# Editing a nanobody against ribosomal protein bS6

The target is small ribosomal subunit protein bS6 from Desulfobacterales.

Target sequence: MRRYETMVIVESDLPSEKRDPLFERMEETISQHGGMLIARDDWGTRKLAYEIKKKSRGYYLRLDYCGNGGLVSELERFCRIDDRVLKYMTVLLEKDADMAAIKAEMAKAEAAEASSAAEDADAAEATPAQEDAEKPETAEEE

Starting nanobody, numbered sequentially along the chain: QVQLQESGGGLVQPGGSLRLSCAASGTGFNLNSMGWYRQAPGKERELVASIFSDFLESYAESVEGRFTISRDNVKNTLYLQMNSLKPEDTAMYYCRDFRTKSWGQGTQVTVSS

Structure prediction before any mutation:
Amino acid sequence: MRRYETMVIVESDLPSEKRDPLFERMEETISQHGGMLIARDDWGTRKLAYEIKKKSRGYYLRLDYCGNGGLVSELERFCRIDDRVLKYMTVLLEKDADMAAIKAEMAKAEAAEASSAAEDADAAEATPAQEDAEKPETAEEE
Amino acid sequence: QVQLQESGGGLVQPGGSLRLSCAASGTGFNLNSMGWYRQAPGKERELVASIFSDFLESYAESVEGRFTISRDNVKNTLYLQMNSLKPEDTAMYYCRDFRTKSWGQGTQVTVSS
């Protein structure tokens, strides 16, 4: 199984009611094609280096996942045909990803975030694939 | 295991400059998938600058044109050049490696007159 990261840039003036389902379908595509989502990082609205479809800003989403080339082709086809997607770019991170090491790393990151966030954040349940970034104000036990 | 160590913070007057460094060590880190976050007292942590691949840098609108992210692949160090600093930039600044979900311990930046 290969590891990829895909940056997706969508129209920044989309209301969350239209944007969130778009991102959820991308996540579903990953799981439905036998992939595993490692991280979803919402970067939010950023200025583009150049205009795309007459937009000067976009909403950036980073997806980090494992899968095969068929998964990537399907995800990129989805991004290519949807009018709300301004740009997408996929980078191959590892040709032969160590799934056990990645799962262990995800579990360690969850525990570290819970420990750091134990002083400042949610009741995380130590499940892999938690969706959002933690706030490192103070640590909290996992 | 990735270890990230920020440095270069300090006290500076409005209009001043600082350069933050994030030294990366260990295995698994990727200087092409990293960013700088900041957290001011009583506020949520926000992403202020990031690198994706060799081609994409992004900046929060509040720092656009004032902050520059860069890297040195020989020293395995990520930088944040902060110019024209404002009191609103006062925060703890954190380096993050997106691939390993790792954080540094942070470096304090204080901008006061």
């Amino acid at each position: 199984m290969r590891r990829y990261e895909t940056m997706v840039i969508v129209e920044s003036d989309l209301p969350s009611e239209k944007r969130d389902p778009l991102f959820e379908r991308m996540e579903e595509t990953i799981s439905q094609h036998g992939g595993m989502l490692i991280a979803r990082d919402d970067w939010g609205t950023r200025k583009l280096a150049y205009e795309i479809k007459k937009k000067s800003r976009g909403y950036y989403l980073r997806l980090d996942y494992c899968g095969n080339g068929g998964l990537v082709s399907e995800l990129e086809r989805f991004c290519r045909i949807d009018d709300r997607v301004l740009k997408y770019m996929t980078v191959l991170l590892e040709k032969d990803a160590d799934m056990a090491a990645i799962k262990a790393e995800m579990a360690k990151a969850e525990a570290a975030e819970a420990s750091s966030a134990a002083e400042d954040a949610d009741a995380a349940e130590a499940t892999p694939a938690q969706e959002d970034a933690e706030k490192p104000e103070t640590a909290e036990e996992e | 295991q990735v270890q990230l160590q920020e440095s270069g913070g300090g006290l500076v007057q409005p209009g001043g400059s600082l350069r933050l460094s994030c030294a990366a060590s260990g295995t698994g880190f990727n200087l092409n998938s990293m960013g700088w976050y900041r957290q001011a007292p009583g506020k949520e942590r926000e992403l202020v600058a990031s690198i994706f691949s060799d081609f994409l840098e992004s900046y929060a609108e509040s720092v656009e044109g004032r902050f520059t992210i860069s890297r040195d692949n020989v020293k395995n160090t990520l930088y944040l050049q902060m110019n024209s600093l404002k009191p609103e930039d006062t925060a703890m600044y954190y380096c993050r490696d997106f691939r390993t979900k790792s954080w540094g311990q942070g470096t304090q930046v204080t901008v006061s007159s």

Every structure here is a prediction, and every effect on binding is computed from those models rather than measured.

## S50→M and F98→G

The starting nanobody is the first template, the design on which edits are made and against which they are judged. Its S50, in CDR2, rests against target W43, while its F98, in CDR3, lies against target D41, W43 and R62.

Together the edits bring a large predicted loss, and the variant cannot be placed reliably on the target. Glycine removes an aromatic ring and methionine adds bulk beside the same tryptophan, so either could be responsible.

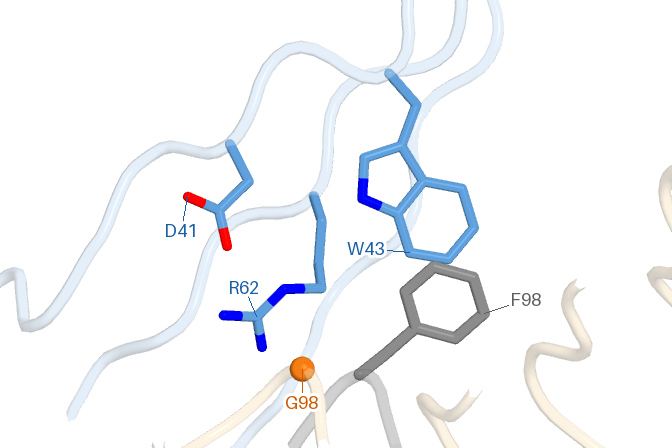
Binder F98→G beside target D41, W43 and R62, with the old side chain in gray, the new residue in orange and target residues in blue. Throughout, dashed lines are the polar contacts of just the one model drawn; a bond that most other predictions lack is treated as absent in the text.

## Y59→V and R99→Y

Binder Y59, in CDR2, only grazes target R46. Binder R99, in CDR3, contacts target R3, L93 and E94, making a backbone hydrogen bond to R3 and a salt bridge with E94.

Predicted binding is improved, and this variant becomes the template. Y99 keeps those neighbors and the backbone bond, with a hydrogen bond replacing the salt bridge, while V59 remains peripheral. The binder shifts, settling its E61 against target R57 and bonding its K101 to the backbone of target I38. Relief of charge repulsion near target R3 is a plausible reason, although the edits are not tested separately.

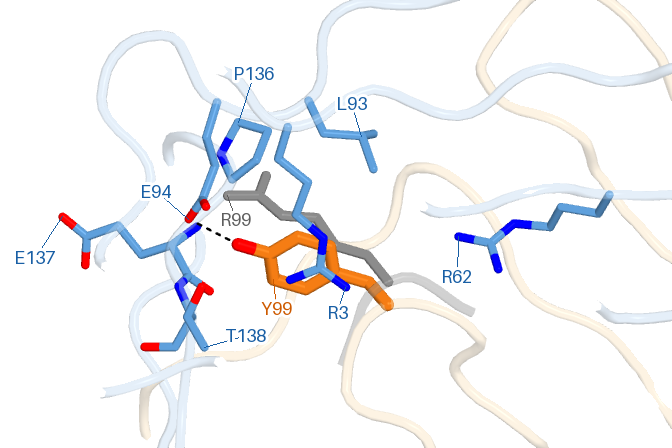
Binder R99→Y among target residues including R3, L93 and E94.

## F98→N

This edit exchanges the binder ring lying against target D41, W43 and R62 for a small polar amide.

The modelled interaction gets much weaker, and no dependable arrangement of the complex emerges. Asparagine probably lacks the broad face that lets phenylalanine cover tryptophan and arginine side chains.

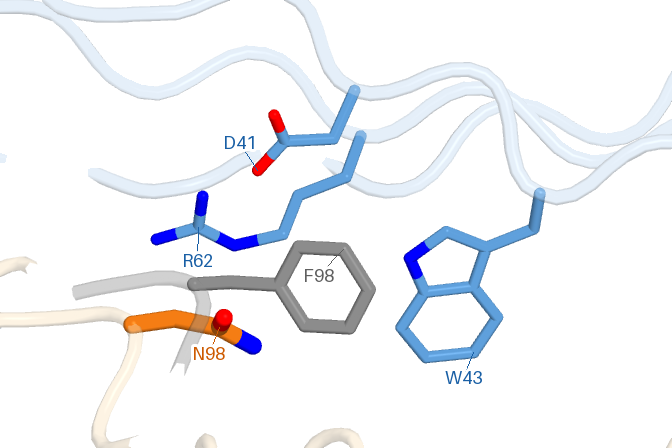
Binder F98→N with target D41, W43 and R62.

## G28→S and K101→N

Binder G28, in CDR1, has no consistent partner. Binder K101, in CDR3, leans on target I38 and hydrogen-bonds to its backbone.

Predicted binding is essentially unchanged, so the template stays. S28 also finds no lasting contact, and N101 merely brushes target A109. In the shifted complex, binder R96 forms a salt bridge with target D41, which may offset the lost lysine contacts.

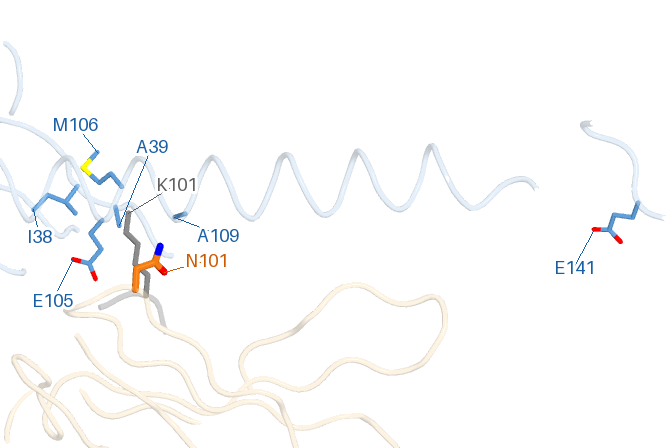
Binder K101→N near target residues including I38 and A109.

## S50→D and Y99→F

Binder S50 adjoins target W43. Binder Y99 lies along target R3, L93 and E94, with hydrogen bonds to R3 and E94.

A large predicted loss follows, leaving the binder's position uncertain. Aspartate may be costly to bury against tryptophan, and phenylalanine lacks tyrosine's hydrogen-bonding hydroxyl. Their shares of the loss cannot be separated.

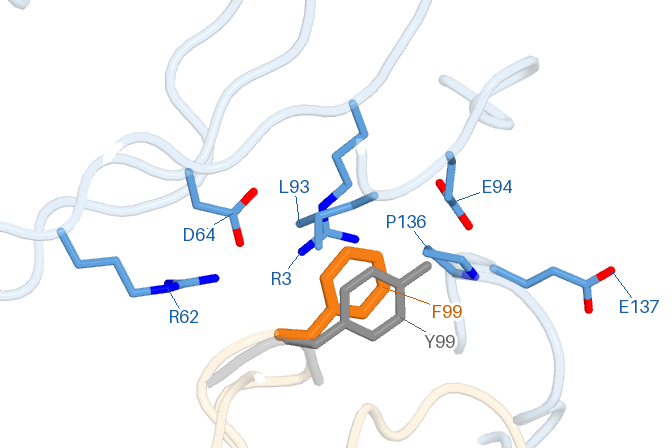
Binder Y99→F, overlaid on the template's pose, near target residues including R3, L93 and E94.

## F52→V

Binder F52, in CDR2, spans target strand residues E5, T6, M7, W43, M89 and V91.

With valine, predicted binding is sharply reduced. Of those partners, only W43 remains. The binder also moves, losing the contacts of its L56 with target Y60 and its Y99 with target E94's surface, along with the bond from its K101 to target I38. Valine is hydrophobic but apparently too short to cover this wide, largely nonpolar patch.

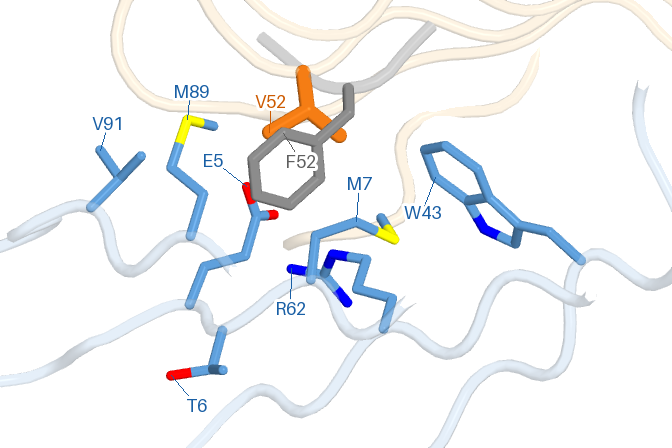
Binder F52→V with target E5, T6, M7, W43, R62, M89 and V91.

## S50→E and S53→R

Both serines belong to the binder's CDR2. S50 meets target W43, while S53 is just within reach of target E5 and V91.

The modelled interaction becomes far weaker, with no trustworthy geometry to inspect. Long, charged side chains may be hard to fit and solvate at these sites, but neither edit can be singled out.

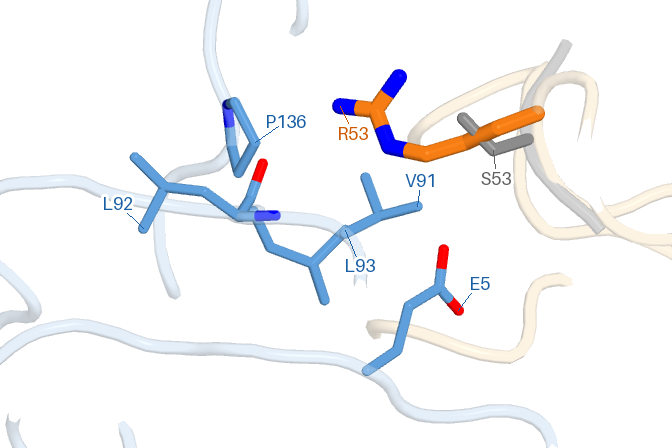
Binder S53→R, overlaid on the template's pose, near target residues including E5 and V91.

## F52→S and F98→W

Binder F52 covers the patch around target M7, M89 and V91. It shares target W43 with binder F98, which also meets target D41 and R62.

The result is a predicted loss. S52 reaches only target M7 and W43, whereas W98 retains its predecessor's partners. As the complex rearranges, binder L31 meets target L93, binder L47 meets target R46, and binder S53 gains a backbone hydrogen bond to target E5. Losing the ring at 52 is the likely cost. The new contacts may cushion it, but the effect of tryptophan alone remains unknown.

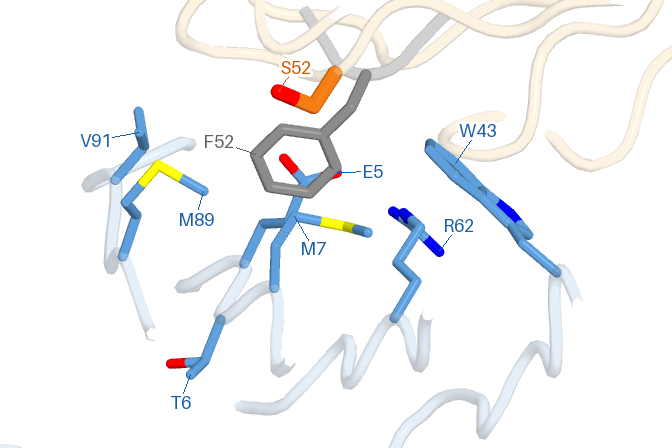
Binder F52→S among target residues including M7, W43, M89 and V91.

## F98→K

Lysine replaces the binder phenylalanine that contacts target D41, W43 and R62.

Predicted binding is greatly reduced, and the model offers no reliable placement. Although lysine could in principle pair with target D41, it gives up the flat ring and would bring a positive charge near target R62. Both effects may contribute.

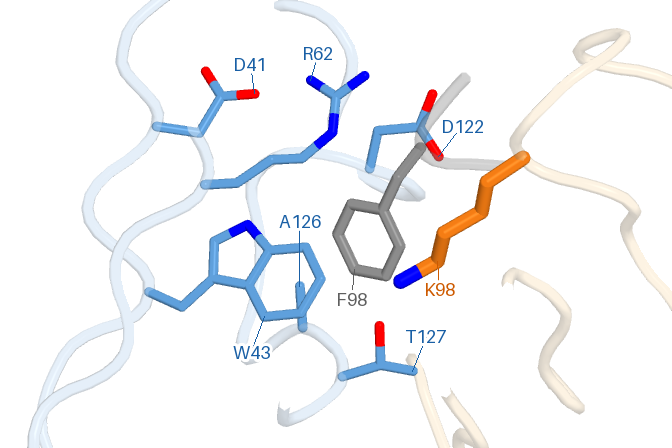
Binder F98→K with target residues including D41, W43 and R62.

## L56→Y

In the template, CDR2 residue L56 sits against target Y60.

The modelled interaction is about as strong as before, and the edit is not carried forward. With the binder repositioned, Y56 contacts target M7, K87 and M89 and hydrogen-bonds to K87. It seems to trade one set of contacts for another of similar worth, so an added hydrogen bond need not mean a predicted gain.

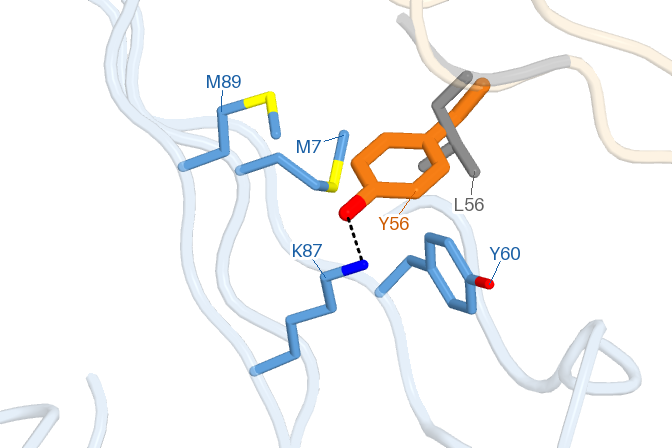
Binder L56→Y with target M7, Y60, K87 and M89.

## Y99→K and K101→T

In the binder's CDR3, Y99 engages target R3, L93 and E94, and K101 bonds to the backbone of target I38.

This pair reduces predicted binding. K99 keeps the backbone bond to target R3 and forms a salt bridge with E94, but loses L93. T101 only skims target A109, and a shift brings binder L56 onto target M7. Returning a positive charge beside target R3 may outweigh the salt bridge, though the loss of the I38 bond could also matter.

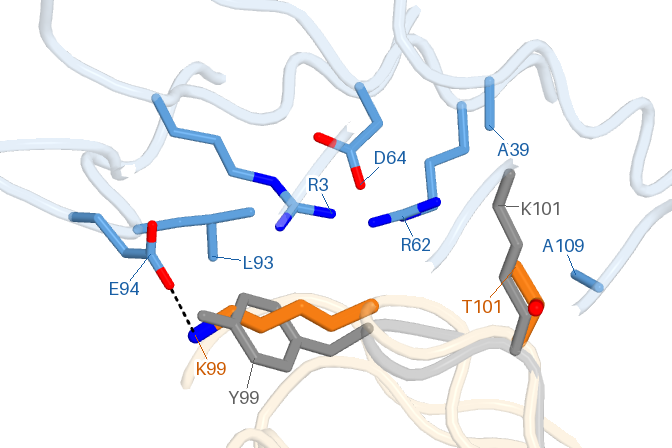
Binder Y99→K and K101→T with target residues including R3, L93, E94 and A109.

## S50→Y

Here the small binder serine next to target W43 is changed on its own.

The predicted loss is large. Y50 touches both W43 and Y60 of the target, but the binder is displaced: its S58 no longer rests on target R46, nor its Y99 on target E94. Position 50 probably has little room, which also fits the variants carrying methionine, aspartate and glutamate there.

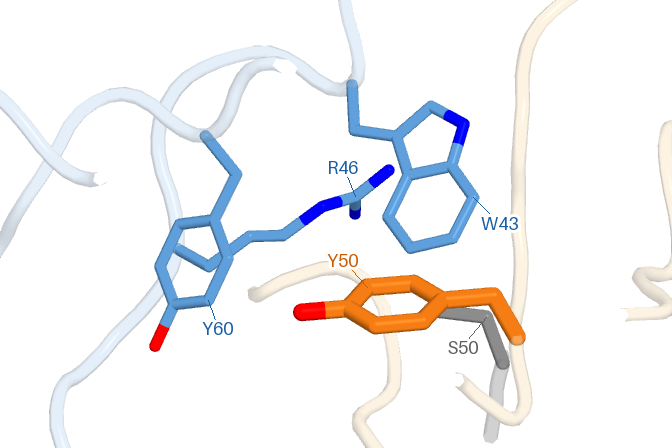
Binder S50→Y with target W43, R46 and Y60.

## S53→A

Binder S53 makes only glancing contact with target E5 and V91.

Removing its hydroxyl yields a predicted gain, and the variant becomes the template. A53 settles against target V91. Binder F52 gives up that valine and gains target R62, while binder L56 reaches target M89. A methyl group likely suits the nonpolar valine better than a hydroxyl does.

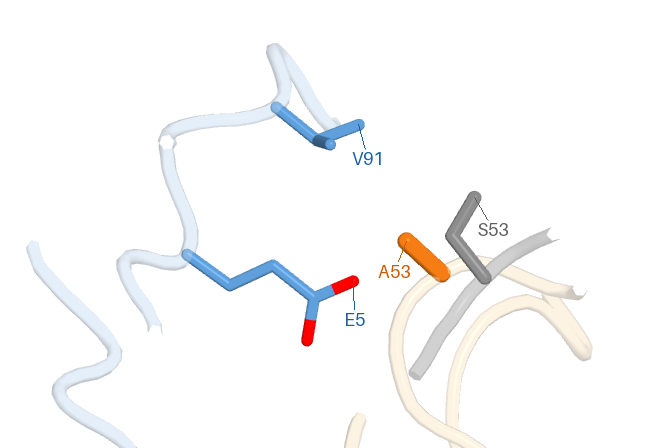
Binder S53→A beside target E5 and V91.

## F55→M and F98→R

Binder F55, in CDR2, rests on target M89, and binder F98 still lies against target D41, W43 and R62.

The modelled interaction weakens greatly, and the binding geometry is unresolved. Arginine may be repelled by target R62, and the result agrees with the other nonaromatic replacements of F98. A contribution from F55→M cannot be excluded.

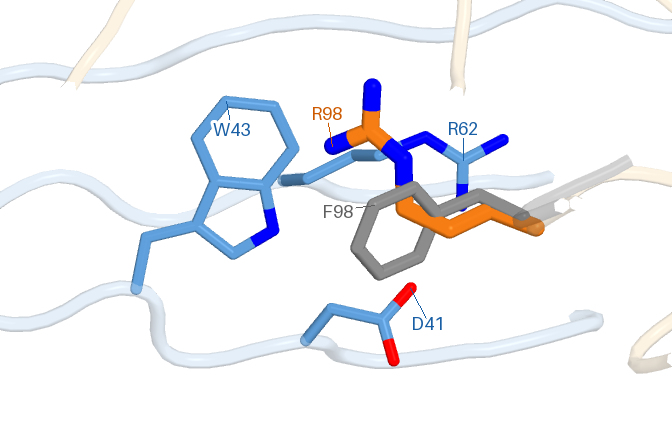
Binder F98→R, overlaid on the template's pose, with target D41, W43 and R62.

## S33→T and K101→N

Binder S33, in CDR1, hydrogen-bonds to target E5. Binder K101 contacts target I38 and A109 and bonds to the I38 backbone.

The modelled interaction gets stronger, and both edits enter the template. T33 preserves the hydrogen bond while fitting against target E5 and W43. In the adjusted complex, N101 hydrogen-bonds to target E134, and binder R96 forms a salt bridge with target D41. Threonine's extra methyl is a plausible source of the gain, since K101→N and the same salt bridge appeared earlier without benefit, but neither edit is isolated.

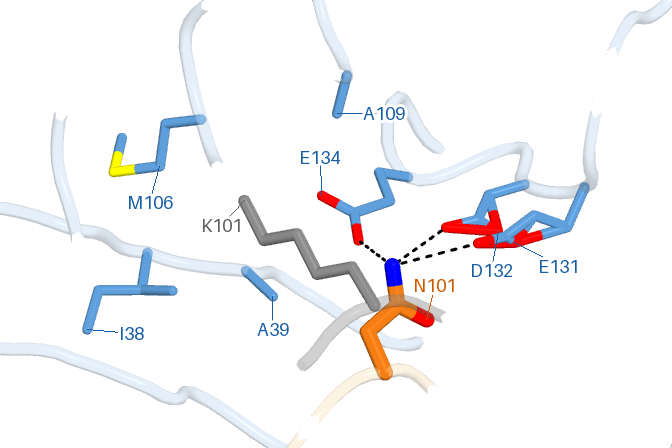
Binder K101→N with target residues including I38, A109 and E134.

## T33→Y and V59→Y

Binder T33 is tucked against target E5 and W43 and hydrogen-bonds to E5. Binder V59 scarcely reaches target R46.

Predicted binding is heavily reduced, and no convincing complex forms in the model. Because the starting nanobody accommodates Y59, the likelier cause is a bulky ring crowding position 33.

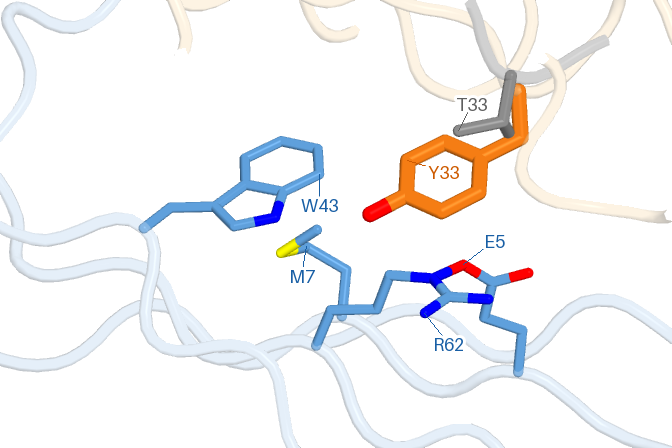
Binder T33→Y with target E5, M7, W43 and R62.

## The design with S33→T, S53→A, Y59→V, R99→Y and K101→N

The last template is the best design overall. Its predicted binding is greatly improved over the start, and its interface is modelled with confidence.

Final sequence: QVQLQESGGGLVQPGGSLRLSCAASGTGFNLNTMGWYRQAPGKERELVASIFADFLESVAESVEGRFTISRDNVKNTLYLQMNSLKPEDTAMYYCRDFYTNSWGQGTQVTVSS

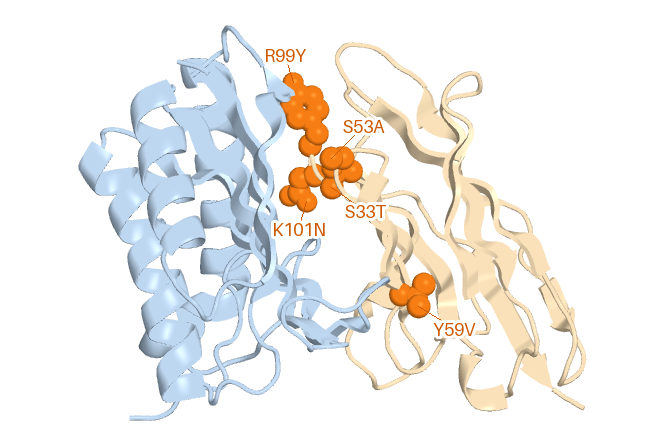
The whole final complex, with the target in pale blue, the binder in pale orange and side chains that differ from the start as orange spheres.

## What bS6 wants from a binder

The predictions favor aromatic rings at binder positions 52 and 98, both touching W43 on the target's strands. F52 extends over target M7 and M89, and F98 over target D41 and R62. Nearby, they favor small binder residues: serine at 50, alanine at 53 against target V91, and threonine at 33, bonded to target E5.

At binder position 99, the favored designs carry a neutral tyrosine that hydrogen-bonds to target E94 without adding charge beside R3. Salt bridges from binder E61, E64 and R96 to target R57, K47 and D41, respectively, complete the final model, though no edit tests them directly. Binder positions 28, 56, 59 and 101 appear more tolerant.

The predictions disfavor removing either central ring or adding bulk at 50. Paired edits also suggest avoiding negative charge at 50, a large side chain at 33 and positive charge at 99.